# Side-chain requirements for a minibinder against a DprA winged helix domain

A protein surface rich in polar groups poses a chemical problem: a binder must displace water from it and compensate for the hydrogen bonds lost. The site considered here, on a DprA winged helix domain-containing protein from Desulfovibrionaceae, mixed charged and polar residues with nonpolar ones across its helices and loops. All structures and effects described below were model-based predictions, and none was tested by experiment.

Target sequence: MTSDMYDADESVAAIKPDGSLTQTAKDILRICEPPATEEDIARGLVRHFSQVQPMVRDMLHLGLLEDVHGRLGLTVLAREKLSA

Starting binder, 83 residues: SLKKFEELPPDDDGPYYPAYAELDSFSRENKREVKRRIEEELGVPIKIYRFRRKGRLYVVFFVAKEYDKKRVFKAIRRILEEL

The predicted pose of the binder on its target:
């Protein structure tokens, strides 16, 4: 990983101000069932990877995604937020 | 040097407009300077995320939707060209 250390001041919006997931965050979680790569996510969203990378980093930090043998999978917290 | 600067489609329900740049270099000091200059010139706080992918350096800028993104991104591009 060659990115900077995580900086909470630079956190970007997987979570809206009211605490709910953004639509993009929800879409990422759905793509990650079953566990998926960042490339799979960019493809599924039809979005440039530069938009995907910060969101995935933020979601990892927030505990919404976790590493599953080199792929990204949903946490228990993420499953709860999707069902809410 | 600045190789590319493009606005990205925002999340409809997210609070930010994003754009990215591809640069040859972008230090922590460059990041602080861009943030400082934009806040000084326009009164707008911005978020900046830097990462490398396949040997290329990408920098993503976020502007809260309450601000005039055209003015902010134009200023960011200008400052990046001066670095």
């Amino acid at each position: 990983m060659t990115s900077d250390m995580y900086d909470a001041d630079e956190s970007v919006a997987a979570i809206k101000p009211d605490g709910s997931l953004t639509q993009t965050a929800k879409d990422i979680l759905r793509i990650c069932e079953p566990p998926a790569t960042e490339e799979d996510i960019a493809r599924g969203l039809v979005r440039h990877f530069s938009q995907v990378q910060p969101m995935v980093r933020d979601m990892l930090h927030l505990g919404l995604l976790e590493d599953v043998h080199g792929r990204l999978g949903l946490t228990v917290l993420a499953r709860e937020k999707l069902s809410a | 040097s600045l190789k590319k600067f493009e606005e990205l489609p925002p999340d409809d329900d997210g609070p930010y407009y994003p754009a990215y740049a591809e640069l040859d270099s972008f230090s922590r000091e460059n990041k602080r300077e861009v943030k400082r200059r934009i806040e000084e010139e326009l009164g707008v706080p911005i978020k900046i995320y830097r990462f490398r992918r396949k040997g290329r350096l990408y920098v993503v800028f976020f502007v809260a939707k309450e601000y005039d993104k055209k003015r902010v991104f134009k200023a960011i591009r200008r400052i990046l060209e001066e670095l």

The binder initially laid Y20, Y49, F51, Y58, V60 and F62 of its strands against the target, mainly along H48 to R57. A binder loop containing D11 and D13 reached target K16 and T22 to T24. Each mutant was made from the running best, at first this starting design, and compared with it.

## 1. L8Y, I48F and R52L

For L8Y, I48F and R52L together, much weaker binding was computed. Binder loop residue L8 had rested against target H48 and Q51, while in strand 3 the backbone of I48 bonded to target E10 and R52 had no lasting contact. The mutant could not be placed reliably. Larger aromatic side chains may have caused crowding, but no mutation was isolated.

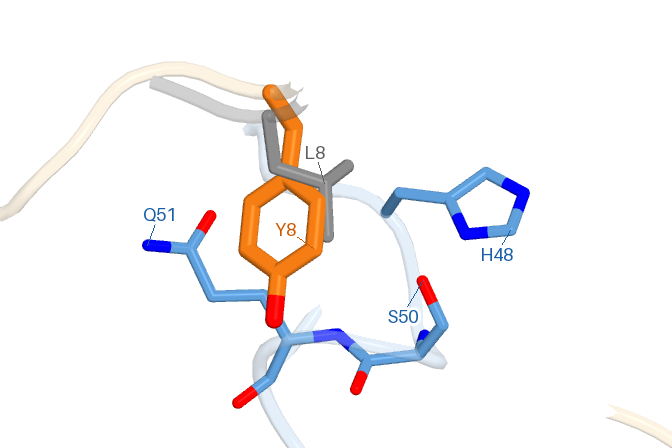
L8Y near target H48, S50 and Q51, overlaid on the earlier pose, with the old side chain gray, the new one orange and target residues blue. Throughout, dashed lines are the polar contacts of just the one model drawn; some don't hold up in repeat predictions, and the text doesn't count them.

## 2. K31I, I48N and R53V

With K31I, I48N and R53V, predicted binding came out far weaker than for the running best. Binder K31, in helix 1, had formed a salt bridge with target E10, and R53, in strand 3, another with target E39 while touching F49. The replacements could form neither, which may explain why the binding mode became uncertain, although I48N could also have contributed.

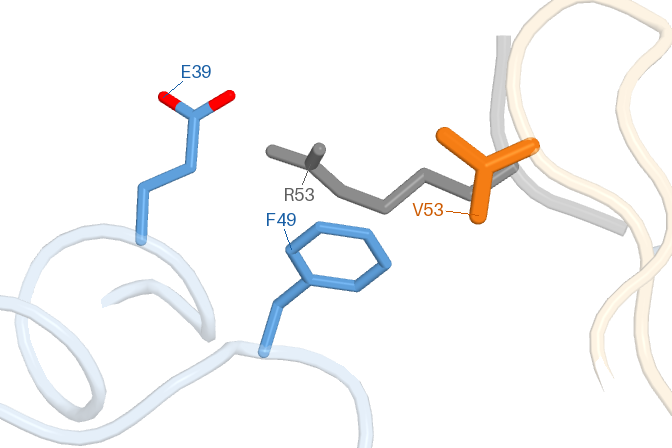
R53V near target E39 and F49, overlaid on the earlier pose.

## 3. R32K, K47R and R53Y

The R32K, K47R, R53Y mutant's engagement with the target likely faded sharply, and no dependable complex emerged. Binder R32 had made no persistent contact, whereas K47, in strand 3, had bonded to the backbone of target D9. Both exchanges preserved charge. R53Y did not, making the pairing with target E39 a possible, unproven cause.

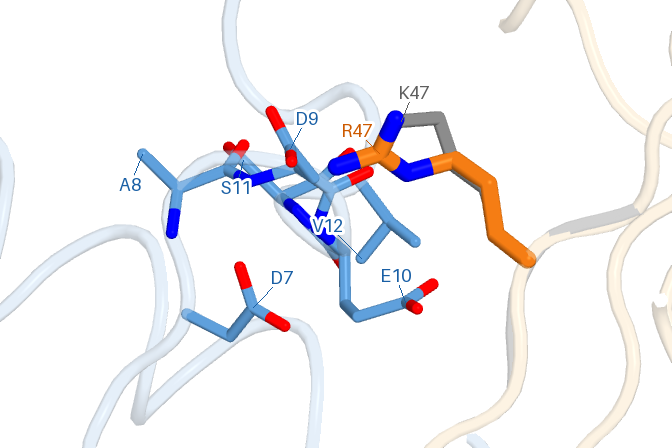
K47R beside target D7 to V12, overlaid on the earlier pose.

## 4. D11L, D13T and Y49S

Once given D11L, D13T and Y49S, the binder was expected to bind far less strongly. Its D11 had hydrogen-bonded to target T24, its D13 had paired with target K16, and its Y49 had covered target Q53, P54 and R57. Losing the loop's carboxylates along with an aromatic ring plausibly weakened separate parts of the interface, and the model settled on no clear placement.

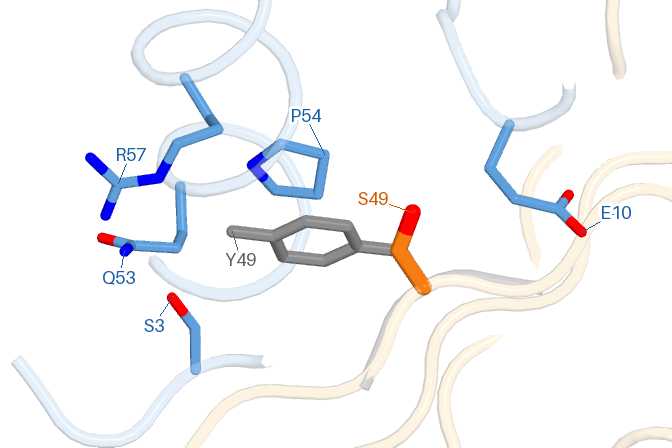
Y49S near target Q53, P54 and R57, overlaid on the earlier pose.

## 5. Y49P, F51Y and Y58F

The computed result for Y49P, F51Y and Y58F was much weaker binding, with no trustworthy geometry. Binder F51 had touched target F49, S50 and Q53, and binder Y58 had also met target F49. Their replacements stayed aromatic. Proline, however, removed the ring at binder position 49 and suits strands poorly, making it the likeliest suspect.

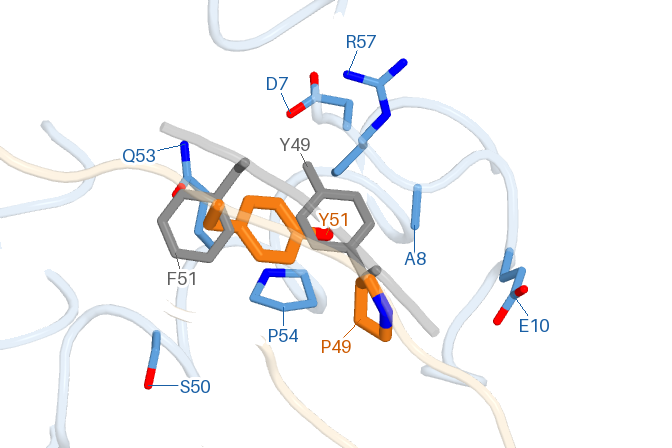
Y49P and F51Y with target residues including S50, Q53, P54 and R57.

## 6. D11S, Y20D and R53M

With D11S, Y20D and R53M, modelled binding fell far below that of the running best. Binder Y20, in strand 2, had lain against target H48 and S50 and hydrogen-bonded to the histidine. Aspartate offered much less surface, while the other mutations removed charges facing target T24 and E39. Any of these could have left the complex unresolved.

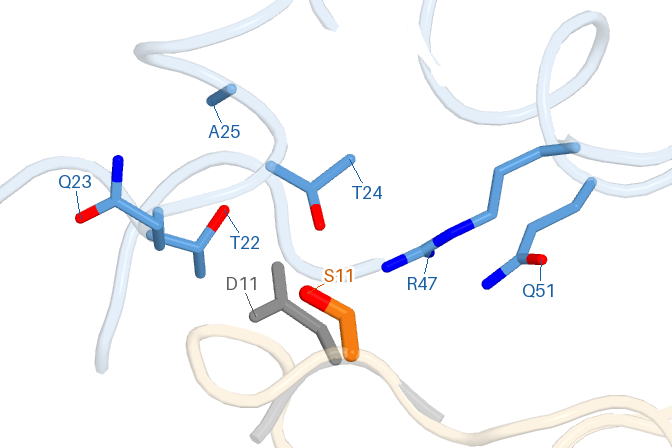
D11S near target T24, R47 and Q51, overlaid on the earlier pose.

## 7. I48K

The I48K mutant's engagement likely dropped steeply, and its position on the target was undetermined. Binder I48 had bonded to target E10 through its backbone, which lysine shares, so the contacts did not explain the result. The branched, nonpolar isoleucine may instead have supported the binder's own fold.

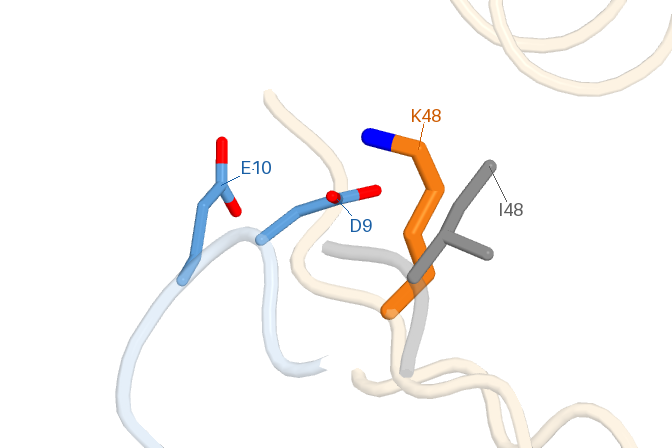
I48K beside target D9 and E10.

## 8. D13S and K47I

Mutated by D13S and K47I, the binder was predicted to bind much less strongly, without a reliable orientation. Serine could not preserve the salt bridge to target K16, nor could the isoleucine side chain bond to the backbone of target D9. Either loss might have mattered.

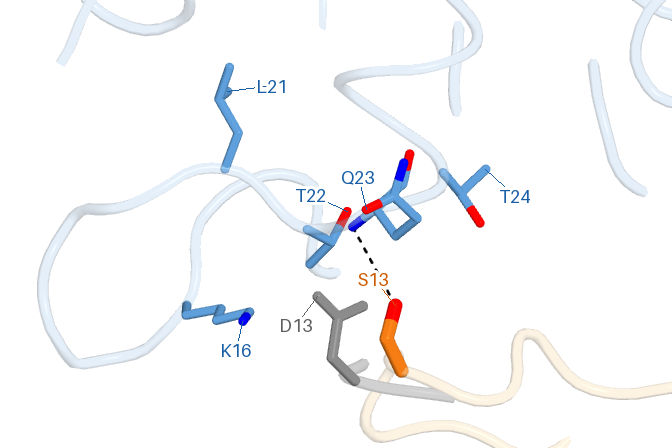
D13S near target K16, T22, Q23 and T24.

## 9. P18W

Tighter binding was computed for P18W. In binder strand 2, proline had only grazed target Q51, whereas tryptophan spread over target A13, Q51, P54 and M55. Burying this largely nonpolar patch apparently outweighed the loss of binder D13's salt bridge to target K16, K35's to target E10, and P15's contact with target A13. This mutant became the running best.

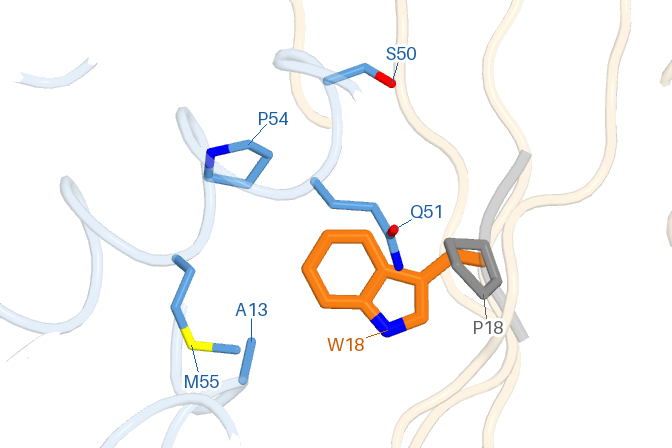
P18W among target A13, S50, Q51, P54 and M55.

## 10. F62W

With F62W, predicted binding came out about equal to the running best. In binder strand 4, phenylalanine had touched target P54, and tryptophan reached target V12 as well. Binder W18 meanwhile lost target M55, so the gain may have been offset. The mutation was not kept.

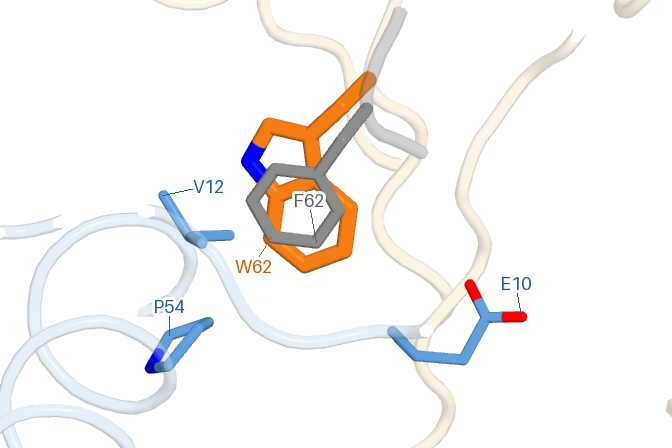
F62W near target E10, V12 and P54.

## 11. Y20P, Y49V and Y58V

The Y20P, Y49V, Y58V mutant's engagement likely diminished greatly. Binder P20 retained target S50 but lost H48, V49 met target Y6 and A8 instead of Q53, P54 and R57, and V58 lost target F49. Binder D11 also lost a salt bridge it had acquired with target R47. New contacts from binder F51 and R52 apparently could not compensate for the missing tyrosines.

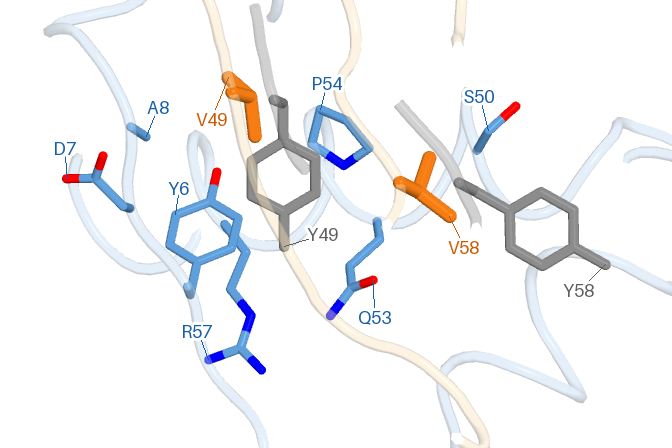
Y49V and Y58V with target residues including Y6, A8, S50 and P54.

## 12. P15M, F51Y and F62L

Carrying P15M, F51Y and F62L, the binder was expected to bind more strongly. In its loop, flexible methionine lay against target V12, K16 and P17, where proline had made only glancing contacts. Binder Y51 kept the phenylalanine's neighbours and added hydrogen bonds to the side chain and backbone of target S50. Binder L62 gave up target P54, and Y58 lost target F49.

The methionine and the new hydroxyl were plausible sources of the gain, though neither was tested alone. F51Y's success here also strengthened the suspicion of Y49P in mutant 5. All three mutations entered the running best.

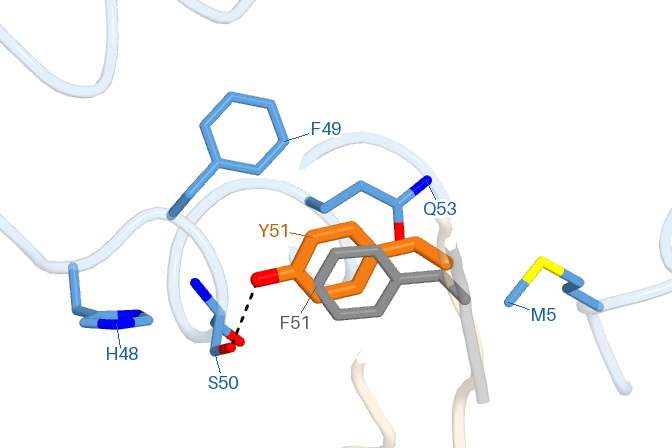
F51Y near target H48, F49, S50 and Q53.

## 13. D13H and L62F

Weaker binding was computed for D13H with L62F. Binder D13 had touched target K16 and T22 and bonded to the backbone of Q23, but histidine merely touched Q23. Although binder F62 recovered target V12 and P54, the binder moved, and its D11 and W18 lost target R47 and A13, respectively. Disruption of the acidic loop was a reasonable but unisolated explanation.

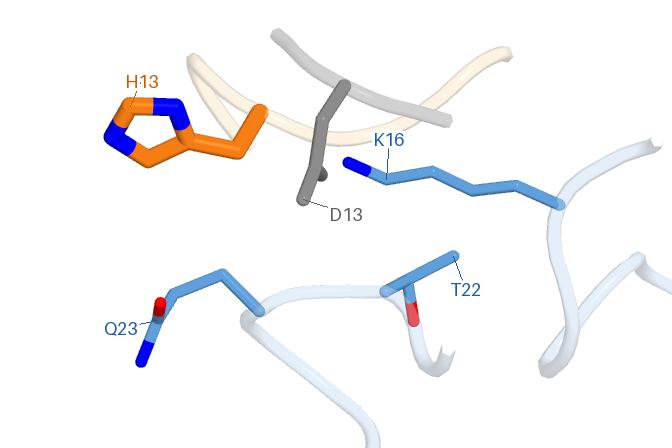
D13H near target K16, T22 and Q23.

## 14. E22V and R50L

With E22V and R50L, modelled binding roughly matched the running best. Neither binder strand residue had been in sustained contact. V22 remained uninvolved, while L50 reached target M5. Binder K31 gained a salt bridge to target D7 and Y49 lost a hydrogen bond to target S11, changes that perhaps balanced. Neither mutation was kept.

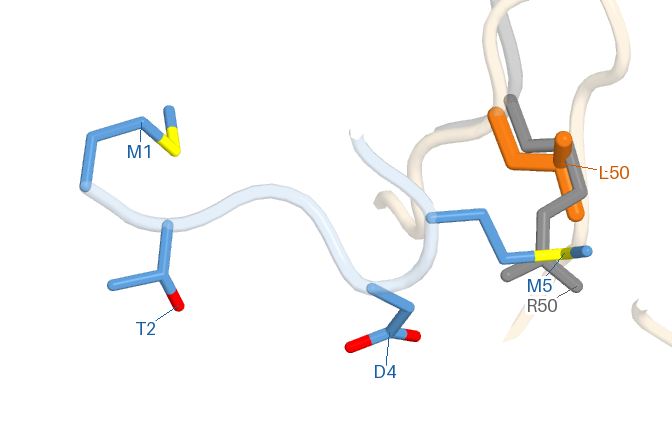
R50L, made alongside E22V, near target M1, T2, D4 and M5.

## 15. R50L

The R50L mutant's engagement likely remained steady. Leucine only brushed target M5 and Y6, and binder I48 regained its backbone bond to target E10. Binder position 50 therefore seemed peripheral, and the running best stood.

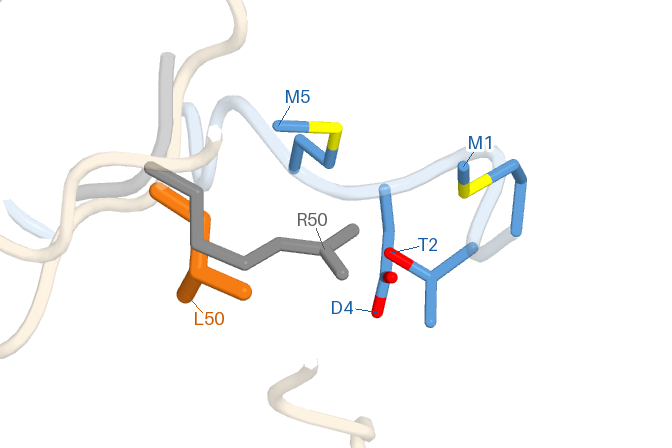
R50L near target M1, T2, D4 and M5.

## 16. W18N

Given W18N, the binder was predicted to bind far less strongly. Tryptophan had covered target A13, Q51, P54 and M55, while the small, polar asparagine scarcely reached target S50 and Q51. Binder Y49 also lost its bond to target S11. Together with P18W, this suggested that the patch needed a broad nonpolar side chain.

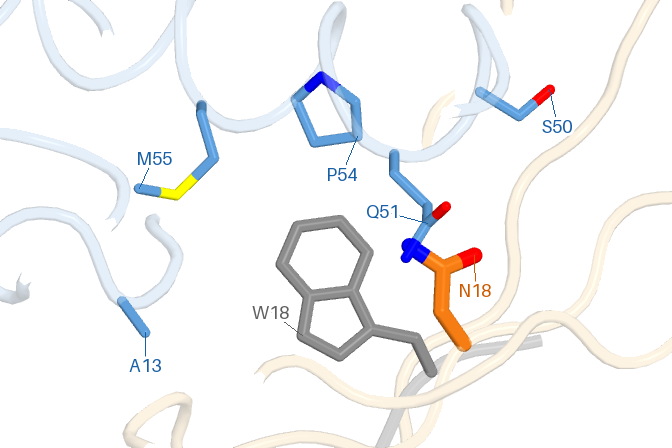
W18N among target A13, S50, Q51, P54 and M55.

## 17. Y16F and K31L

For Y16F with K31L, tighter binding was computed. In binder strand 2, tyrosine had touched target A13, and phenylalanine extended this to S11 and V12. Binder K31 had only skimmed target D7, and leucine made no lasting contact. The binder repositioned, and its Y49 lost the bond to target S11. Removing the hydroxyl may have let the ring sit closer, but K31L's share was unknown. Both mutations were kept.

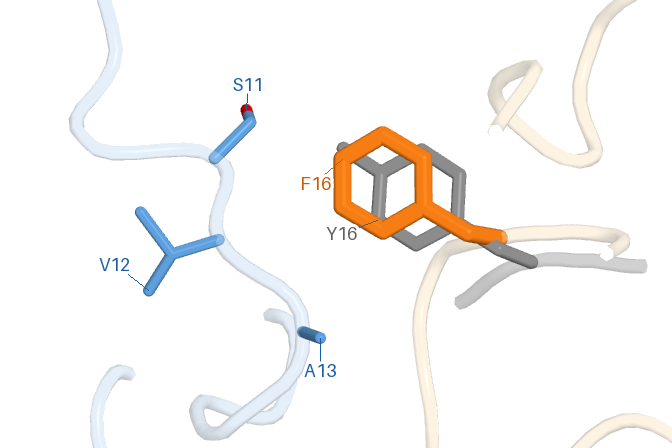
Y16F beside target S11, V12 and A13.

## What the predictions favored

Mutant 17 was the best design overall, combining P15M, Y16F, P18W, K31L, F51Y and F62L. Its complex was modelled with confidence, and its predicted binding far exceeded that of the start.

Final sequence: SLKKFEELPPDDDGMFYWAYAELDSFSRENLREVKRRIEEELGVPIKIYRYRRKGRLYVVFLVAKEYDKKRVFKAIRRILEEL

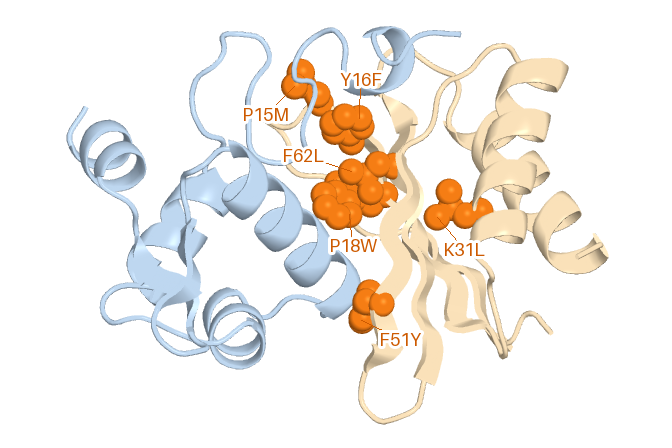
The final complex, with the target pale blue, the binder pale orange and side chains differing from the start as orange spheres.

The predictions most clearly favored a large aromatic residue at binder position 18, covering target A13, Q51 and P54. With less direct evidence, they favored nonpolar M15 and F16 beside it, along the target loop from S11 to P17.

Binder tyrosines suited the mixed surface by combining a ring with a hydroxyl: Y20 bonded to target H48, Y51 to target S50 and Y49, finally, to target D58. Binder L8 and V60 added nonpolar contact around target S50. The favored designs also kept binder D11, facing target T24 and R47, and D13, facing target K16 and Q23.

The predictions argued against proline or asparagine at binder position 18 and lysine at 48. Replacing binder D11, D13, Y20, K47, Y49 or R53 always accompanied weaker predicted binding, though only in combined mutants. Extra bulk at binder position 62 and leucine at 50 brought no computed benefit.